The binder covers a largely hydrophobic surface of a Povalibacter surface antigen, where a loop near the start of the chain, helical segments and neighbouring strands lie together. The sequence shown may be just one domain of that protein.

Target: MNTRVLLSALAMSTVLLSSGASAAGLGFLKNSPLYYFTQADMKLMNEAARAVLDAPEPHGQREWKNPKTGYSGKVESLGNFRSADGETCRKLKLWNQAKGIESESVFPVCKTEKGDWQLASGKELTKV

Starting design, a helical minibinder of 63 residues: QKSIYEQMISLFEAFLFQYGEKILEKRDKVDKILEKAYSEAQDDFTEEIYEETKKKLEKVLKE

This is the structural model for those sequences.
């Protein structure tokens, strides 16, 4: 009837709490792998992002790696969305690593009338 | 569930997508804006700090 209740404080130790508290005073910029990216790393990341966004697949993905720096990343589209203004939008998921630091970000982008993809933070989006 | 601090990191990364090489050109100004936001937040970013930081970054990157 009960007794199976207290499972797994262990599942809790899957660690939602990163050890971020010990990083006080180091500055915001050094906590992102993208802080360390060279111009070549940023170009590779942006090329992968553009390839994923321009592709017809709503859930495409692409990895990139710079063999000179050892930095790498992965870009994913998380489906198609439409803004209140009728724009075509996608949610872009970036995973990046540099210097043993990883990050993962998700942000919306919408296609402009010129065909470019622009950041759309703050817009209401409806999944298509 | 991301904290406001993690959302600030994601904002920086979204701006790298949007403004790529311009961030490198204006690295010193971007760094100062982000460092000031972190210093003002201490260890607890607020929505107000987030929005002010976003505005400052947009202003610098659209110049």
């Amino acid at each position: 009837m009960n007794t199976r209740v207290l499972l797994s404080a262990l599942a809790m130790s899957t660690v939602l709490l990163s050890s971020g508290a010990s990083a006080a005073g180091l500055g915001f910029l050094k906590n992102s792998p993208l802080y360390y990216f060279t111009q070549a790393d940023m170009k590779l990341m942006n090329e992968a992002a553009r390839a994923v966004l321009d592709a017809p697949e709503p859930h495409g993905q692409r990895e990139w790696k710079n063999p000179k720096t050892g930095y790498s990343g992965k870009v994913e589209s998380l489906g198609n969305f439409r803004s209140a203004d009728g724009e075509t939008c996608r949610k872009l998921k970036l995973w990046n690593q540099a210097k043993g630091i990883e990050s993962e970000s998700v942000f919306p982008v919408c296609k402009t009338e010129k065909g470019d993809w622009q950041l759309a933070s703050g817009k209401e989006l409806t999944k298509v | 569930q991301k904290s406001i601090y993690e959302q600030m990191i994601s904002l920086f990364e979204a701006f790298l997508f949007q403004y790529g090489e311009k961030i490198l050109e204006k690295r010193d100004k971007v760094d100062k804006i982000l460092e000031k936001a972190y210093s003002e937040a201490q260890d607890d970013f607020t929505e107000e700090i987030y929005e002010e930081t976003k505005k400052k970054l947009e202003k610098v990157l659209k110049e």

Every structure and every effect on binding described here is computed, not measured. Each mutant is made from the incumbent, the best design so far, and compared with it; a replacement is carried forward only if it does better.

Binder Ser10, in the first helix, only grazes target Glu104 and Ser105. Is S10P likely to reinforce the interaction?

Result: No, the prediction is that it undermines it. Pro10 just brushes target Ser105, the pose shifts, and binder Tyr38 leaves target Gly27. Proline lacks a backbone amide hydrogen and probably disturbs the helix.

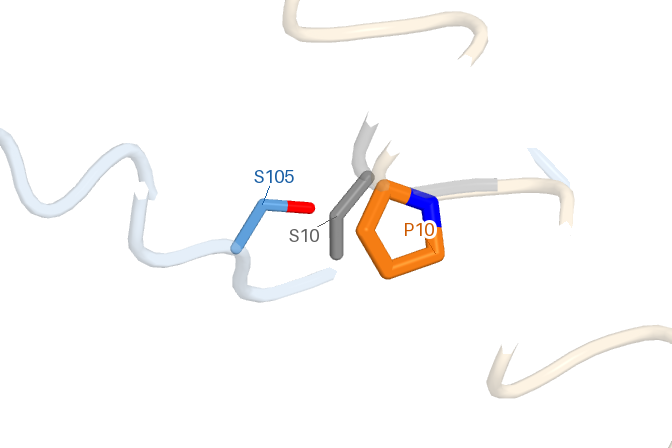
S10P is shown with the old binder laid onto the new pose, the old side chain gray, the new one orange and target Ser105 blue. The close-ups each come from a single predicted structure, whose polar contacts are dashed; a bond that most other predictions lack is treated as absent in the text.

Binder Phe17, in the first helix, nestles among target Ala49, Arg50, Leu53, Leu92, Phe107, Val109 and Trp117. Does F17Y make a weaker binder?

Result: Not weaker, just about equivalent in the model, so Phe17 stays. Tyr17 keeps most of the pocket and hydrogen-bonds to the target Trp117 backbone, but no longer packs against Arg50 or Trp117. Gain and loss may cancel.

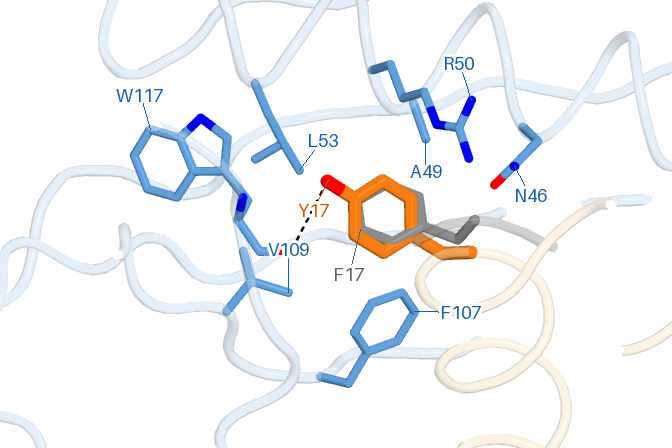
F17Y is shown among target Ala49, Arg50, Leu53, Phe107, Val109 and Trp117.

Binder Tyr5, early in the first helix, rests against target Phe28. If only improved binding counts, does Y5L qualify?

Result: It does not; predicted binding is essentially flat. Leu5 still covers target Phe28, suggesting that a ring is dispensable here. Binder Tyr50 and the Leu16 backbone gain hydrogen bonds to target Ser121 and Asn46 respectively, while binder Ile9 leaves target Phe28 and binder Tyr38 leaves target Gly27.

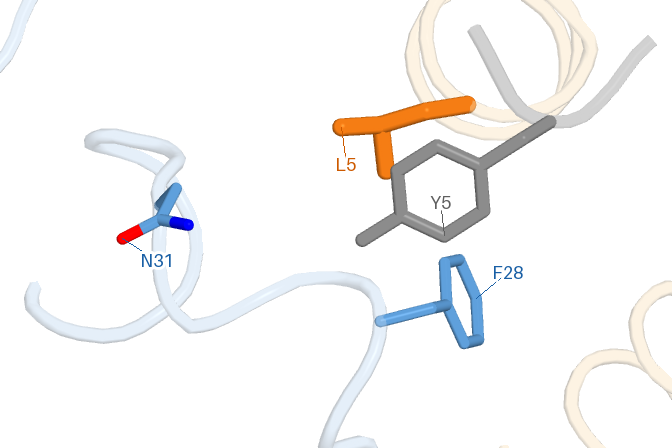
Y5L appears beside target Phe28 and Asn31.

Binder Phe12, midway along the first helix, lies against target Phe28 and Leu34. How does F12Y alter recognition of the target?

Result: Predicted recognition improves, and this mutant becomes the incumbent. The pose shifts, and Tyr12 meets target Leu29 instead. Binder Tyr38 leaves target Gly27, while binder Glu35 settles against target Gly27 and Phe28, hydrogen-bonding to the latter's backbone. The benefit may come from this reseating against the loop.

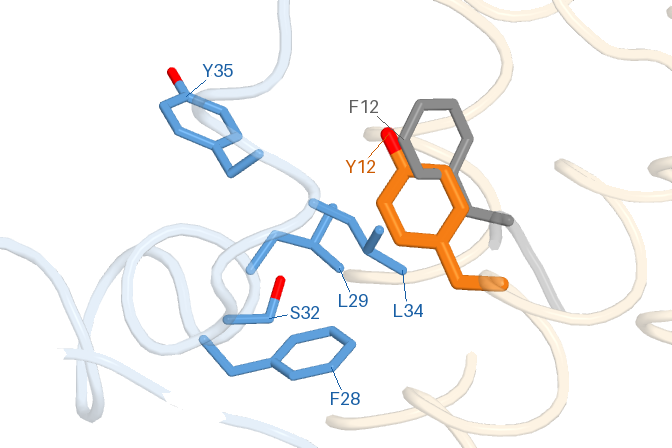
F12Y is drawn with target Phe28, Leu29, Ser32, Leu34 and Tyr35.

Binder Ser10 now lightly touches target Ser105 and Val106. What does S10E do to complex formation?

Result: Complex formation is predicted to be favoured, and S10E joins F12Y in the incumbent. Glu10 skims the same target residues plus Phe107 and Ser121. Such faint contacts explain little, though glutamate's greater preference for helices may help.

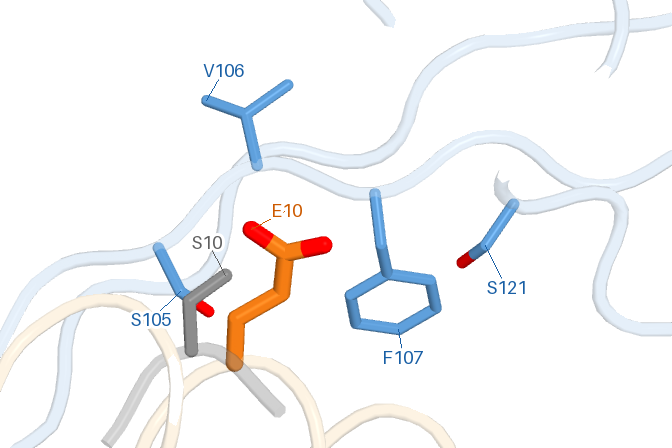
S10E appears alongside target Ser105, Val106, Phe107 and Ser121.

Binder Leu16, in the first helix, contacts target Met42 and Met45, and its backbone hydrogen-bonds to target Asn46. Does L16V outperform the incumbent?

Result: Yes, it is predicted to bind better and is carried forward. Val16 keeps the hydrogen bond and trades target Met45 for Leu34. Binder Tyr12 gains target Ser32 and Tyr35, and binder Tyr5 bonds to the side chain of target Asn31 instead of its backbone. Binder Phe17 loses a backbone bond to target Arg50 and contact with Trp117. The smaller side chain may let the helix seat more snugly.

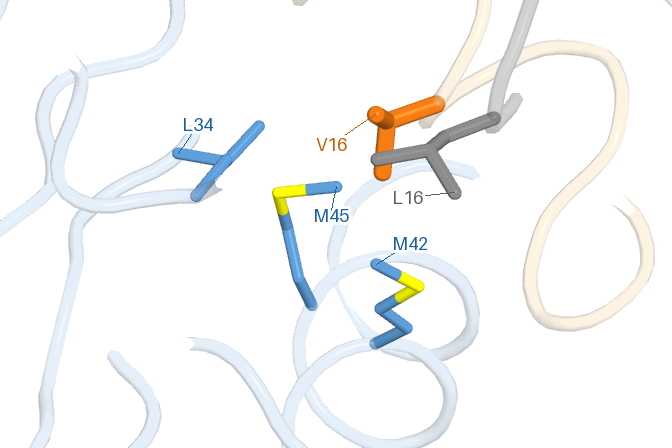
L16V is shown with target Leu34, Met42 and Met45.

Binder Glu21, in the second helix, touches and hydrogen-bonds to target Gln39. Is E21M likely to reinforce the interaction?

Result: No, it is expected to weaken it. Met21 still touches target Gln39 but makes no hydrogen bond, and binder Phe17 loses contact with target Arg50 and Leu53. A polar partner probably suits the glutamine better.

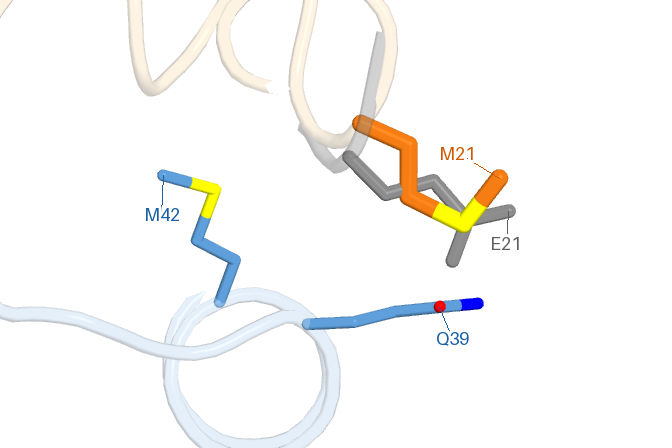
E21M is drawn near target Gln39 and Met42.

Binder Tyr38, in the second helix, leans on target Gly25 and Phe28. Does Y38L make a weaker binder?

Result: Yes, weaker by prediction. Leu38 reaches only target Phe28. Binder Glu35 stops packing against that ring, and binder Tyr5 loses its bond to target Asn31. The longer, flatter tyrosine seems to span the loop better.

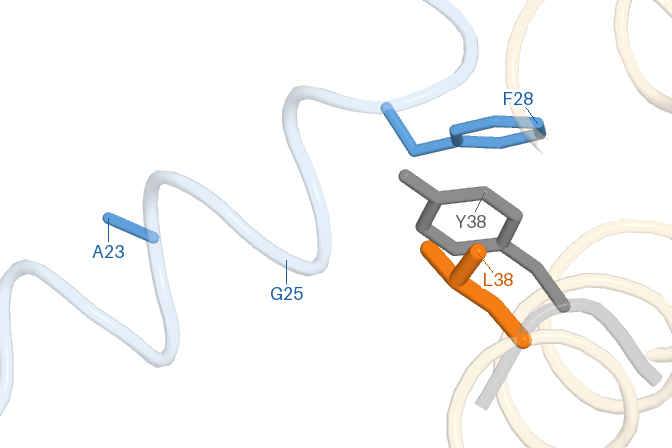
Y38L appears with target Ala23, Gly25 and Phe28.

Binder Glu35, in the second helix, lies along target Leu26, Gly27 and Phe28, hydrogen-bonding to the backbone of Gly27 and Phe28. Does E35M qualify as an improvement?

Result: It does not; computed binding goes down. Met35 touches target Gly25 and Leu26 without those bonds, and binder Phe17 loses target Arg50. The carboxylate likely anchors the loop through its backbone amides, which methionine cannot do as well.

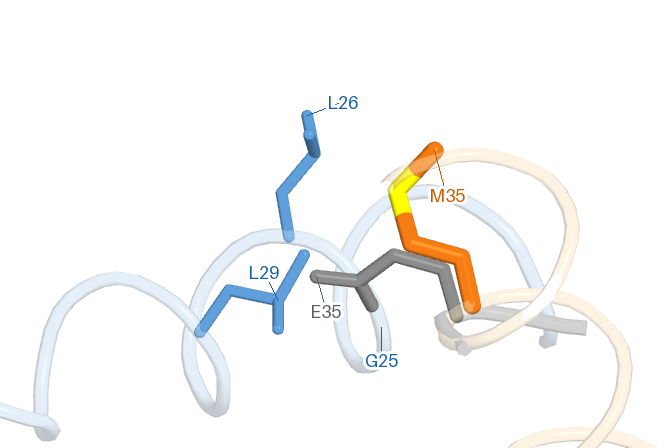
E35M is shown by target Gly25, Leu26 and Leu29, with the old binder laid onto the new pose.

Binder Leu24, in the second helix, sits against target Gln39 and Met42. How does L24E alter recognition?

Result: Modelled recognition worsens. Glu24 keeps target Gln39 but loses Met42, plausibly because a charge is a poor neighbour for methionine. Binder Glu10 and Glu13 also lose hydrogen bonds to target Val106 and Ser32 respectively, and extra packing by binder Val16 and Phe17 does not compensate.

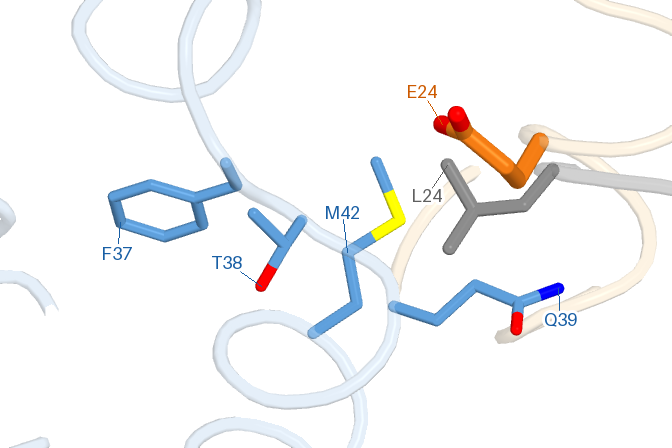
L24E is drawn with target Phe37, Thr38, Gln39 and Met42.

Binder Phe17 now occupies the pocket of target Ala49, Arg50, Leu53, Leu92, Phe107 and Val109, its backbone bonded to Asn46. What does F17M do to complex formation?

Result: Complex formation is predicted to be strongly disfavoured. Met17 contacts target Leu94, Phe107 and Leu119, giving up most of the pocket and the Asn46 bond. Binder Glu10 and Gln18 also lose contacts. A flexible chain apparently cannot stand in for the broad, rigid ring.

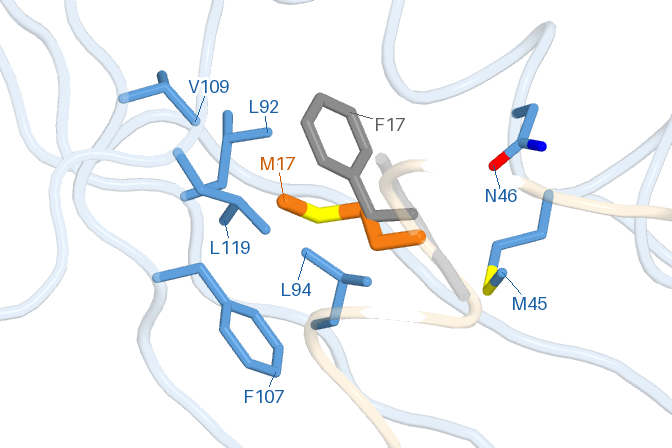
F17M is shown among target Asn46, Leu92, Leu94, Phe107, Val109 and Leu119.

Binder Ala14, in the first helix, meets target Phe107 and Leu119. Does A14H outperform the incumbent?

Result: No, it is predicted to underperform by a wide margin. His14 touches the same residues, but binder Glu10 loses its packing with target Ser105 and its bond to Val106, and binder Phe15 leaves target Leu119. The larger, more polar side chain may wedge the helix away from the strands.

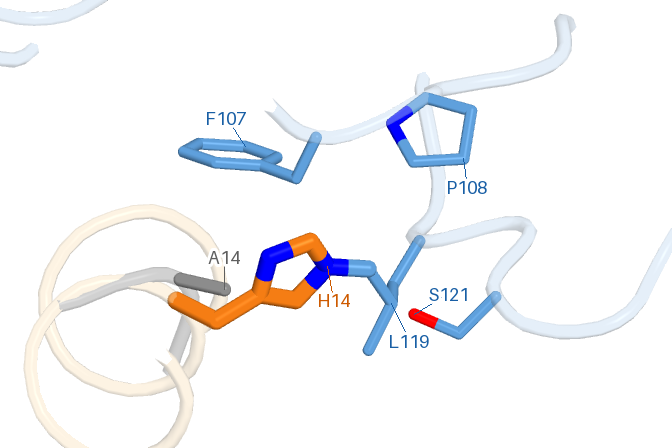
A14H appears beside target Phe107, Pro108, Leu119 and Ser121.

Binder Phe17 remains in its mostly nonpolar pocket, which includes target Arg50. Is F17D likely to reinforce the interaction?

Result: No, it is predicted to undermine it. Asp17 forms a salt bridge with target Arg50 and keeps the backbone bond to Asn46, but packs only against Phe107. The ion pair probably cannot repay the lost ring, although these polar links may explain why aspartate suffers less than methionine.

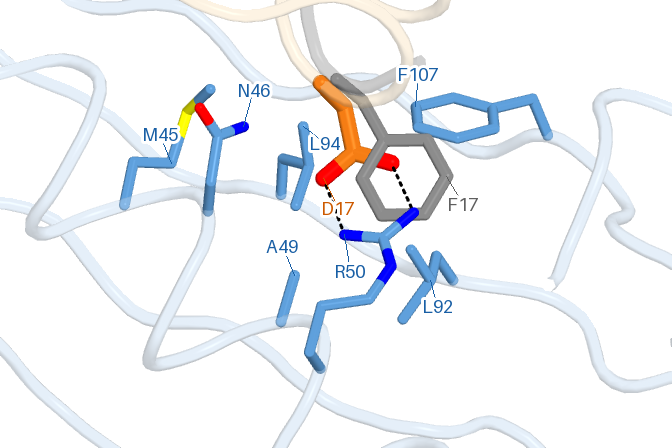
F17D is drawn with target Asn46, Ala49, Arg50, Leu92 and Phe107.

Binder Ile9, in the first helix, contacts target Phe28 and Ser32. Does I9M weaken binding?

Result: No, predicted binding is about equivalent, and Ile9 stays. Met9 adds target Asn31, perhaps offset by losses elsewhere: binder Glu10, Tyr12 and Phe17 give up links to target Val106, Leu34 and Leu53 respectively.

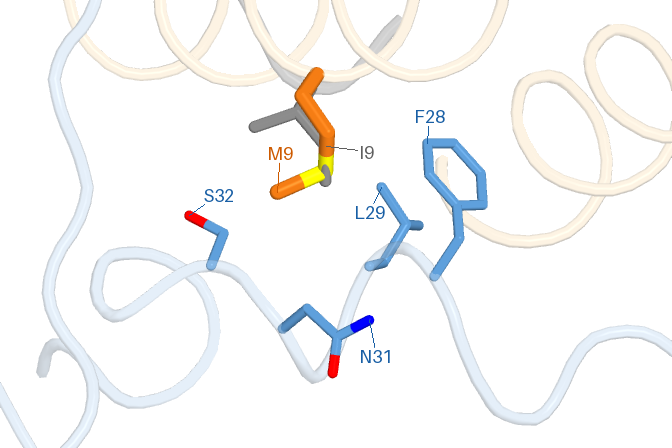
I9M is shown near target Phe28, Leu29, Asn31 and Ser32.

Binder Met8, in the first helix, lies against target Phe28. Does M8I qualify as a gain in binding?

Result: It does not; predicted binding falls. Ile8 still meets target Phe28, but binder Leu34 loses that ring, even as binder Ile9 and Glu35 gain loop contacts. The branched isoleucine may fit around the ring less readily than pliable methionine.

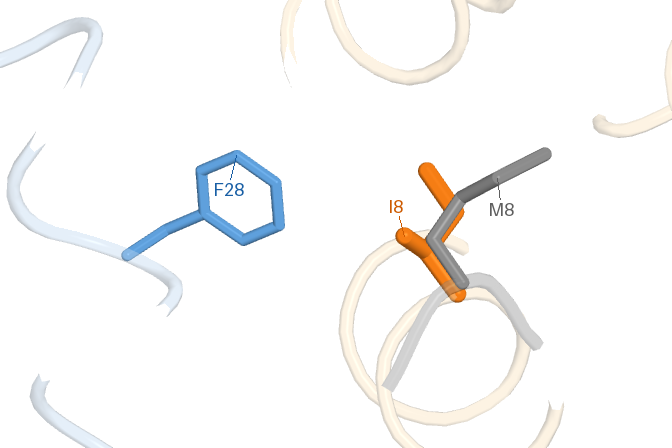
M8I appears next to target Phe28.

The binder's own Leu34, in the second helix, touches target Phe28 and Leu29. How does L34I alter recognition?

Result: Recognition worsens in the model. Ile34 keeps the same partners, so the contacts do not explain the decline. Isoleucine's lower preference for helices is one possible cause.

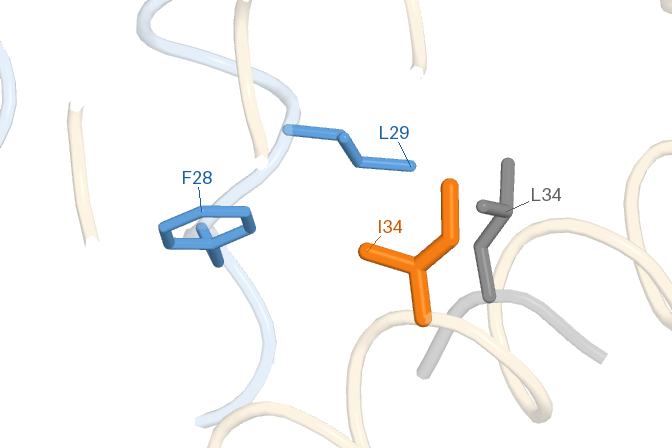
Binder replacement L34I is drawn with target Phe28 and Leu29.

Binder Asp31, in the second helix, rests on target Leu29. What does D31V do to complex formation?

Result: It is predicted to leave complex formation largely unaffected, and Asp31 stays. Val31 also meets target Leu29, as binder Ile9 now does. This position seems to accept either a charged or a nonpolar side chain of modest size.

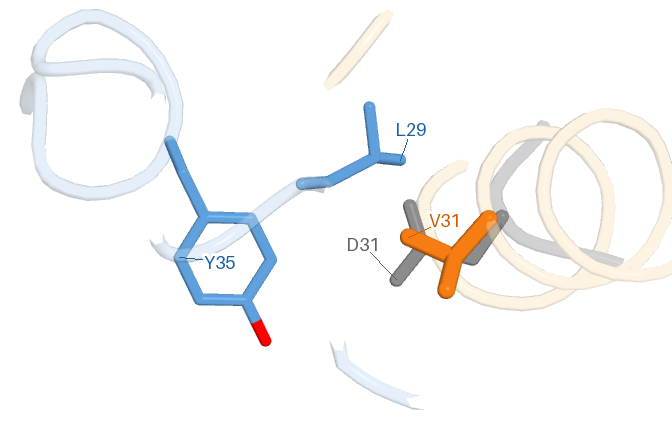
D31V is shown beside target Leu29 and Tyr35.

Binder Glu13, in the first helix, hydrogen-bonds to target Ser32, Ser103 and Ser105 and lies against target Ser32 and Leu34. Does E13A outperform the incumbent?

Result: No, the two are predicted to perform alike, and Glu13 stays. Ala13 only brushes target Leu34, Leu94, Ser105 and Phe107, while nearby contacts are both gained and lost. The glutamate's hydrogen bonds may do little more than repay the cost of taking its charge out of water.

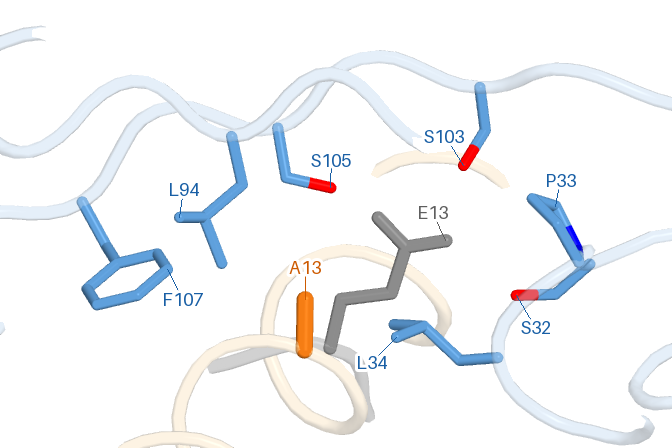
E13A appears among target Ser32, Leu34, Leu94, Ser103, Ser105 and Phe107.

The best design overall carries F12Y, S10E and L16V. It is predicted to bind far better than the start, and its interface is modelled with confidence.

Final design: QKSIYEQMIELYEAFVFQYGEKILEKRDKVDKILEKAYSEAQDDFTEEIYEETKKKLEKVLKE

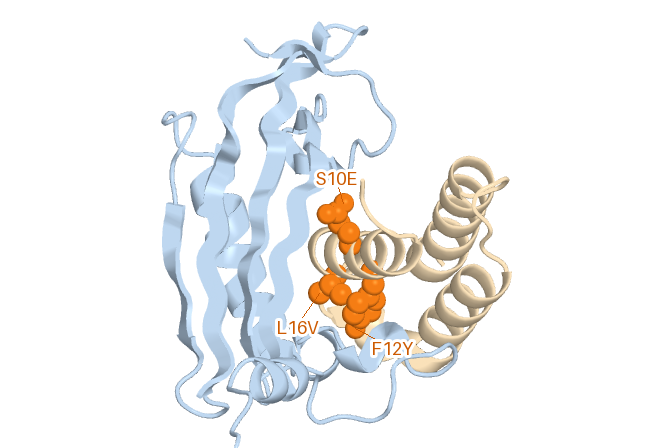
The final complex shows the target in pale blue and the binder in pale orange, with the S10E, F12Y and L16V side chains as orange spheres.

Against this target, the predictions favour an aromatic ring, phenylalanine or tyrosine, at binder position 17, filling the pocket around target Ala49, Leu53, Leu92, Phe107 and Val109. They also favour a small alanine at binder position 14, against target Phe107 and Leu119. Along the same binder helix, Tyr12 and Val16 suit the patch around target Leu34, and Glu10 is preferred beside the strand.

At the target's Gly25 to Leu29 loop, they favour packing by binder Met8, Leu34 and Tyr38, with binder Glu35 bonding to the loop's backbone. Near target Gln39 and Met42, they favour a hydrogen-bonding side chain at binder position 21 and a hydrophobic one at 24.

Binder positions 5, 9, 13 and 31 tolerate the replacements tried. The predictions argue most strongly against methionine at 17 and histidine at 14, and also against aspartate at 17, proline at 10, isoleucine at 8 or 34, methionine at 21 or 35, glutamate at 24 and leucine at 38.